Target, a YaaL family protein from Lachnospiraceae: MKPFQSFRDRELLREELQLRREIEQTRDAMDAARSRFEQAVDPMLIDCFIYELNAAQLKYQFLLRNFKKVRASAAGGHSQHSASRRKRP

Starting minibinder: PRWRRAERALASFGPEGEEIQRAFRRFADLLESGESDEASVRAARREFLEILEAINLERALRVLEEDDDD

This is the structural model for those sequences.
């Protein structure tokens, strides 16, 4: 067994699992904010819930981007096969 | 009484957000008028939320379909 590659593979899997949890939690938070917005009658609360829903959406997009990066690294072994850049003169 | 938090959030949509900003203004105007019935307010709230969710879905799909390395 190659401990170096095994360690990196385990680290990527741990990151993927963590991102999956955060994405699910963020979707749940968006659903909860939507439900509270639909039931709110106080204009001050409505103002806050719209803000909260938008903030959760931005976090969701950020997590999706990170998930894609981790998936690309795990799936191909290297999405960064061009990472060893040519040195410039 | 202003909708500071909501307006700030909707401004972050930029030019893509003209439709949602109009839907929000209609909803907010009904709430502020005090003369609108509950059914009209509920309908405007639903319309705003549906437009907001459609935009947010489109943004999420764009993230998933792009080959952006950032």

The site is a largely helical surface of the target. Phe37, Ile46 and Ile50 form a hydrophobic patch bordered by charged Arg34, Glu38 and Asp47, and a polar stretch of Asn54, Gln57 and Gln61 leads on to Leu64 and Lys68. All structures and binding outcomes here are predictions, with no experimental measurements behind them. Each variant is compared with the parent sequence, the best design so far.

## Variant 1

Q: Does changing leucine 49 and valine 63 to lysine strengthen the binder's hold on the target?

A: No, predicted binding gets far weaker. In the parent sequence, Leu49 rests against target Arg34, Phe37 and Glu38, and Val63 against target Gln61, Leu64 and Arg65. The variant has no reliable placement, plausibly because both positions bring positive charge beside an arginine.

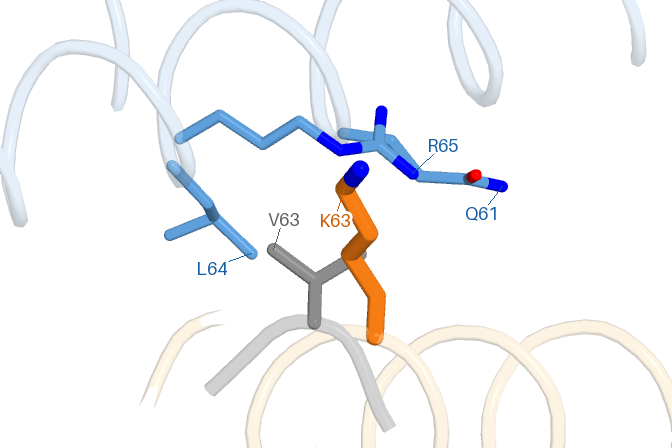
Valine 63 to lysine, overlaid on the parent pose near target Gln61, Leu64 and Arg65, with the old side chain gray, the new one orange and target residues blue. These views use one predicted model apiece and draw its polar contacts as dashes; the text follows the consensus of the predictions, so the two can differ.

## Variant 2

Q: Does changing tryptophan 3 and alanine 6 to asparagine weaken or strengthen the association?

A: It weakens the predicted association. Binder Trp3 covers target Pro43, Ile46 and Asp47, whereas Asn3 finds no lasting partner. Binder Asn6 hydrogen-bonds to target Asp47 and meets Ile46 but leaves Ile50. Lost nonpolar packing may outweigh the polar contact.

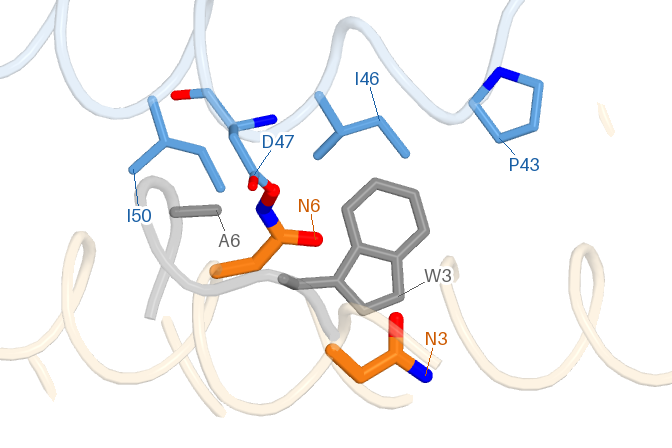
Tryptophan 3 and alanine 6 to asparagine, beside target Pro43, Ile46, Asp47 and Ile50.

## Variant 3

Q: Could phenylalanine 48 to methionine and alanine 60 to proline give a tighter hold?

A: No, the modelled hold is far looser, with no dependable arrangement. Binder Phe48 originally meets target Phe37 and Ile50, while binder Ala60 touches target Tyr60. Losing the ring could loosen packing, and proline could distort the binder's third helix.

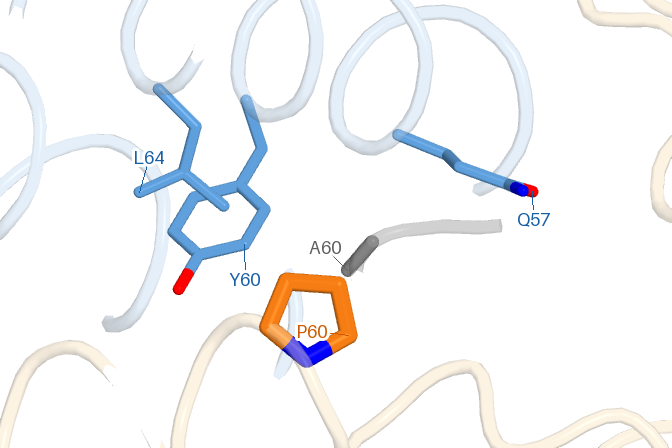
Alanine 60 to proline, beside target Gln57, Tyr60 and Leu64.

## Variant 4

Q: Would phenylalanine 24 to tyrosine, phenylalanine 27 to arginine and arginine 59 to methionine hurt binding?

A: Yes, they are predicted to hurt greatly. Binder Phe24 and Phe27 cover the target's hydrophobic patch, while binder Arg59 only grazes target Gln61. The new contacts are uncertain, but burying arginine against the patch is probably costly.

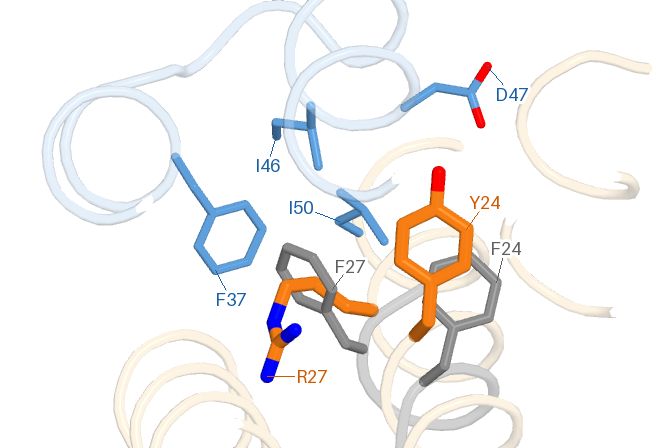
Phenylalanine 24 to tyrosine and phenylalanine 27 to arginine, overlaid on the parent pose near target Phe37, Ile46 and Ile50.

## Variant 5

Q: Do alanine 6 to methionine and leucine 49 to serine strengthen the hold?

A: No, computed binding gets far weaker, and no convincing complex emerges. Methionine may crowd alanine's place against target Asp47 and Ile50, while small, polar serine probably cannot cover target Phe37 as leucine does.

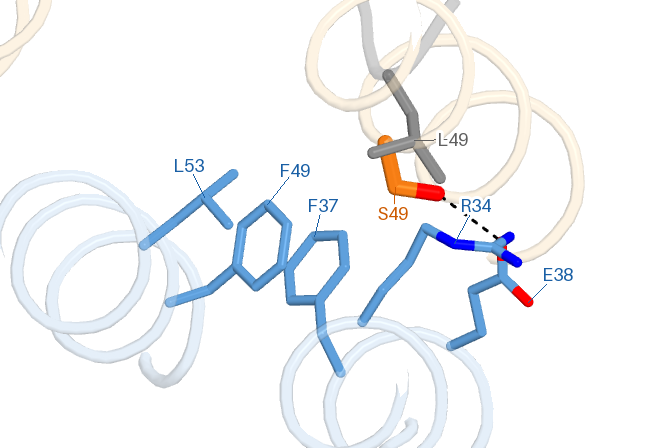
Leucine 49 to serine, beside target Arg34, Phe37 and Glu38.

## Variant 6

Q: Do arginine 5 to valine, glutamate 53 to glutamine and leucine 64 to glutamate weaken or strengthen the association?

A: They greatly weaken the predicted association. In the parent sequence, Arg5 lies along target Asp47, Cys48 and Tyr51, Glu53 forms a salt bridge with target Arg34, and Leu64 meets the target's own Leu64. The variant's placement is unresolved, but lost charge pairing and lost hydrophobic contact could both contribute.

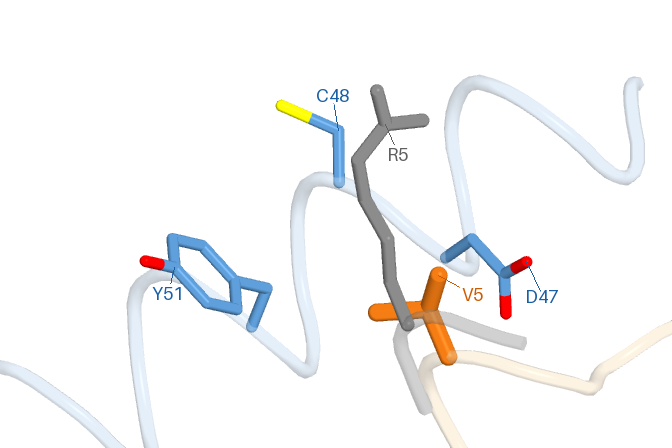
Arginine 5 to valine, beside target Asp47, Cys48 and Tyr51.

## Variant 7

Q: Could leucine 49 to proline and alanine 60 to glutamate tighten the hold?

A: No, a far looser hold is expected, and the binder cannot be placed reliably. Proline removes the leucine beside target Phe37 and may kink the helix, while glutamate may fit poorly against target Tyr60.

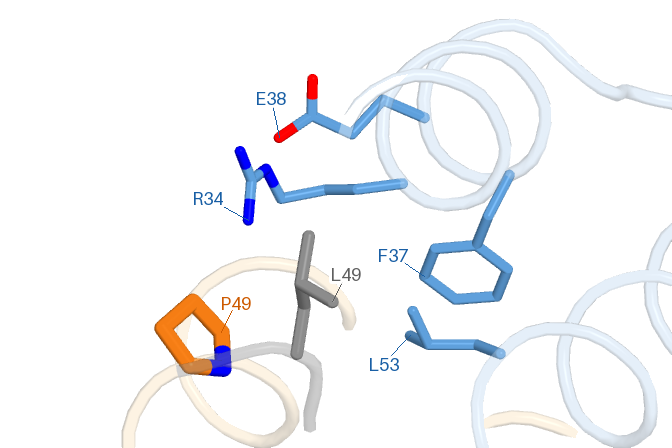
Leucine 49 to proline, overlaid on the parent pose near target Arg34, Phe37 and Glu38.

## Variant 8

Q: Would alanine 6 to leucine and phenylalanine 27 to methionine hurt how the binder sticks?

A: Yes, they are predicted to hurt, and the bound geometry is uncertain. Both replacements stay hydrophobic, which suggests shape matters. Leucine may be too bulky beside target Asp47 and Ile50, and methionine lacks the ring that meets target Phe37 and Ile46.

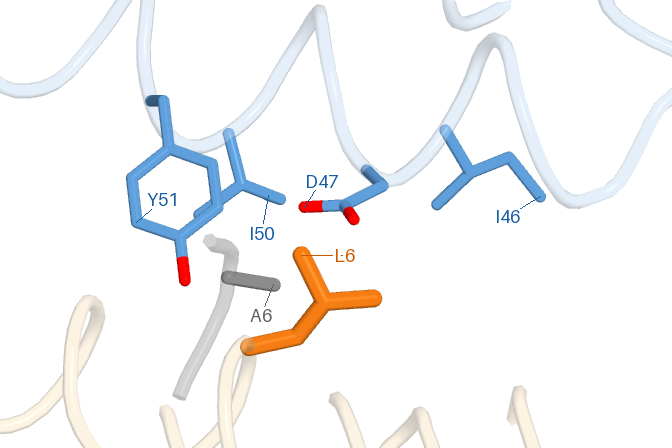
Alanine 6 to leucine, beside target Ile46, Asp47, Ile50 and Tyr51.

## Variant 9

Q: Do phenylalanine 24 to aspartate, arginine 59 to tyrosine and glutamate 65 to histidine strengthen the hold?

A: No, predicted binding gets far weaker, without a trustworthy arrangement. Binder Arg59 and Glu65 only brush the target, so the likeliest cause is a charge replacing binder Phe24 against target Ile50.

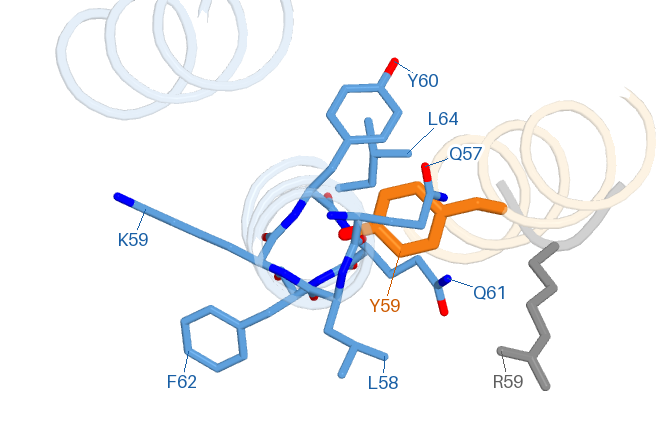
Arginine 59 to tyrosine, overlaid on the parent pose near target Gln57, Tyr60 and Gln61.

## Variant 10

Q: Do tryptophan 3 to histidine and asparagine 56 to glutamine weaken or strengthen the association?

A: Neither, as predicted binding stays about the same. Binder His3 loses target Pro43, keeps Ile46 and hydrogen-bonds to Asp47. Binder Gln56 bonds to target Arg34 as well as Gln57, but binder Glu53 loses its salt bridge and binder Ala6 its bond to target Asp47. Gains and losses may cancel, and the starting design remains the parent sequence.

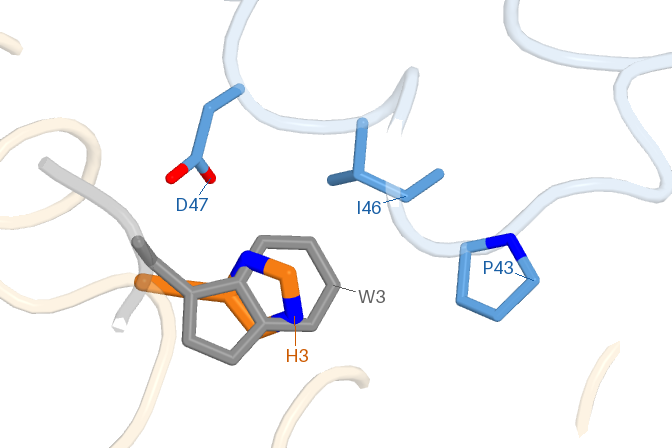
Tryptophan 3 to histidine, beside target Pro43, Ile46 and Asp47.

## Variant 11

Q: Could alanine 9 to isoleucine and leucine 52 to tyrosine give a tighter hold?

A: Yes, the modelled hold is tighter, and this variant becomes the parent sequence. Binder Ile9 meets target Tyr51 and Asn54 as alanine does, but offers more nonpolar surface. Binder Tyr52 keeps leucine's contact with target Leu53, reaches Gln57 and hydrogen-bonds to Asn54. A ring tipped with a hydroxyl seems suited to this partly polar stretch, though either replacement could supply the gain.

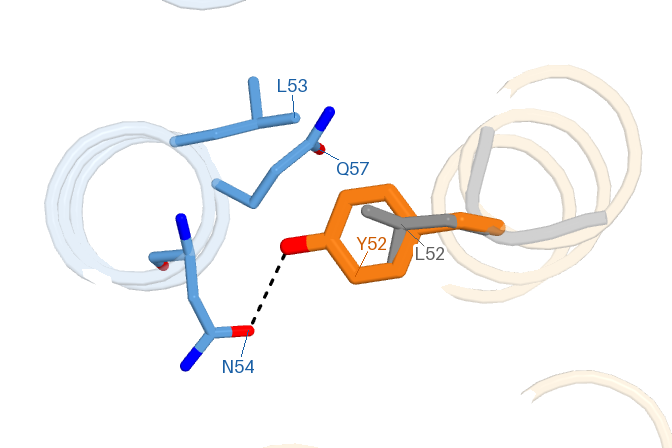
Leucine 52 to tyrosine, beside target Leu53, Asn54 and Gln57.

## Variant 12

Q: Would arginine 45 to aspartate and alanine 60 to threonine hurt binding?

A: Yes, they are predicted to hurt badly. Binder Arg45 hydrogen-bonds to the backbone of target Phe37 and Ala40. Aspartate loses those bonds and sits near target Glu38, probably repelling it. Binder Thr60 also gives up alanine's packing against target Tyr60.

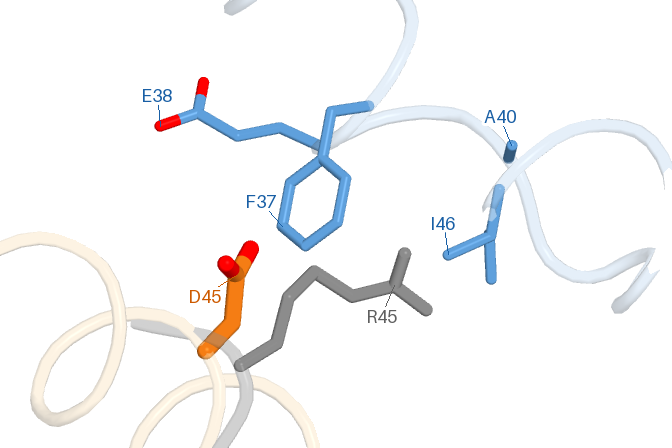
Arginine 45 to aspartate, beside target Phe37, Glu38 and Ala40.

## Variant 13

Q: Do leucine 31 to phenylalanine, glutamate 53 to isoleucine and glutamate 66 to phenylalanine strengthen the hold?

A: No, computed binding gets far weaker. Binder Phe31 settles against target Val41, Pro43 and Ile46, where leucine hardly reaches. However, binder Ile53 cannot form the salt bridge to target Arg34, and binder Phe66 loses a faint contact with target Lys68. Lost charge pairing may outweigh the added packing.

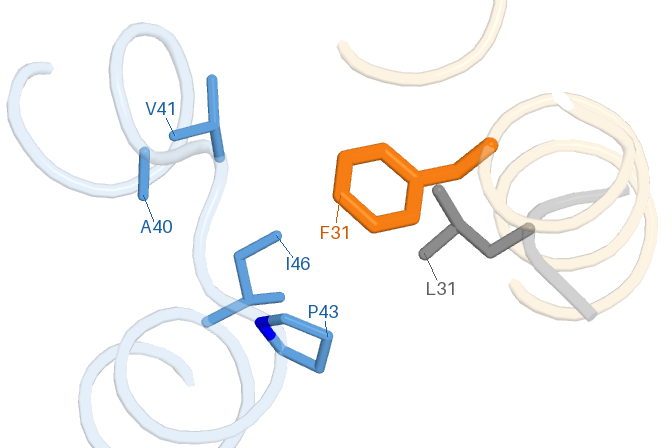
Leucine 31 to phenylalanine, beside target Val41, Pro43 and Ile46.

## Variant 14

Q: Do arginine 5 to isoleucine, asparagine 56 to glutamine and aspartate 70 to glutamine weaken or strengthen the association?

A: They strengthen the predicted association, and all enter the parent sequence. Binder Ile5 trades arginine's salt bridge with target Asp47 for a backbone hydrogen bond to it and packing against target Tyr51. The longer binder Gln56 keeps a hydrogen bond to target Gln61 and adds one to Asn54. Binder position 70 makes no lasting contact either way, so the other replacements probably matter more.

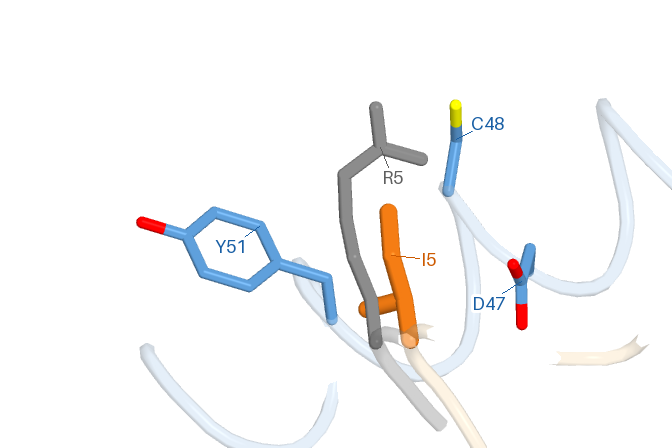
Arginine 5 to isoleucine, beside target Asp47, Cys48 and Tyr51.

## Variant 15

Q: Could alanine 6 to threonine and valine 63 to isoleucine tighten the hold?

A: Yes, a tighter hold is predicted, and both are carried forward. Binder Thr6 keeps alanine's contacts and adds a side-chain hydrogen bond to target Asp47. Binder Ile63 retains target Leu64, Arg65 and Lys68 while also reaching Gln61. These modest enlargements seem to add contact without crowding, though their effects cannot be separated.

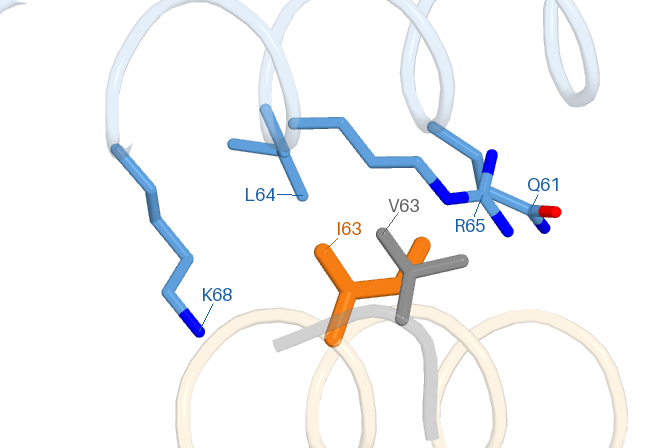
Valine 63 to isoleucine, beside target Gln61, Leu64, Arg65 and Lys68.

## Variant 16

Q: Would leucine 49 to tryptophan and glutamate 53 to glycine hurt how the binder sticks?

A: Yes, they are expected to hurt severely. Binder Trp49 touches target Arg34 and Leu53 but abandons Phe37 and Glu38, while glycine removes the salt bridge. Binder Tyr52 and Gln56 also lose hydrogen bonds to target Asn54, suggesting that the disturbance spreads along the helix.

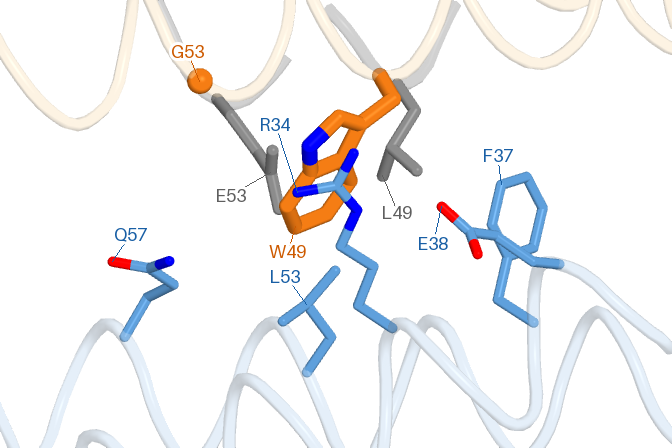
Leucine 49 to tryptophan and glutamate 53 to glycine, beside target Arg34, Phe37, Glu38 and Leu53.

## The resulting design

Variant 15 is the best overall, with predicted binding far better than the starting design's.

Final sequence: PRWRITERILASFGPEGEEIQRAFRRFADLLESGESDEASVRAARREFLEIYEAIQLERALRILEEDDDQ

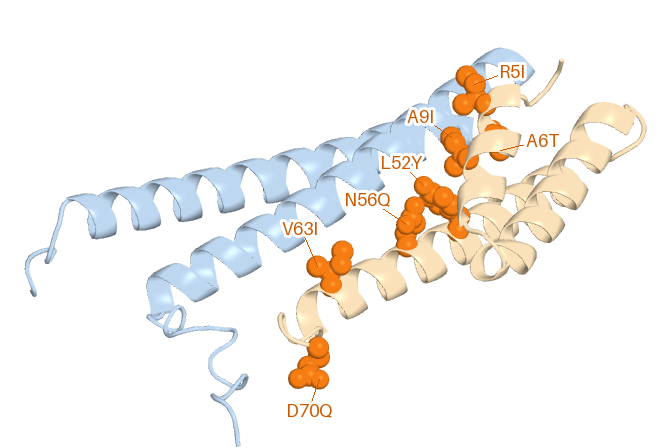
The final complex, with the target pale blue, the binder pale orange and side chains that differ from the start as orange spheres.

The predictions favor a binder that covers target Phe37, Ile46 and Ile50 with phenylalanines at 24, 27 and 48 and leucine at 49, with a ring at 3 alongside. At the rim, they favor binder Arg45 against the target backbone near Glu38, and binder Glu53 paired with target Arg34.

The predicted gains come with isoleucines at binder positions 5 and 9 against target Tyr51, compact threonine at 6 beside target Asp47, tyrosine at 52 and glutamine at 56 bonding to target Asn54, and isoleucine at 63 against target Leu64.

The predictions disfavor charge on the hydrophobic patch and, in the binder, proline in the third helix, an acid at 45, loss of the acid at 53, long side chains at 6, and departures from Leu49 or Ala60. Because every variant combines replacements, each of these preferences remains an inference.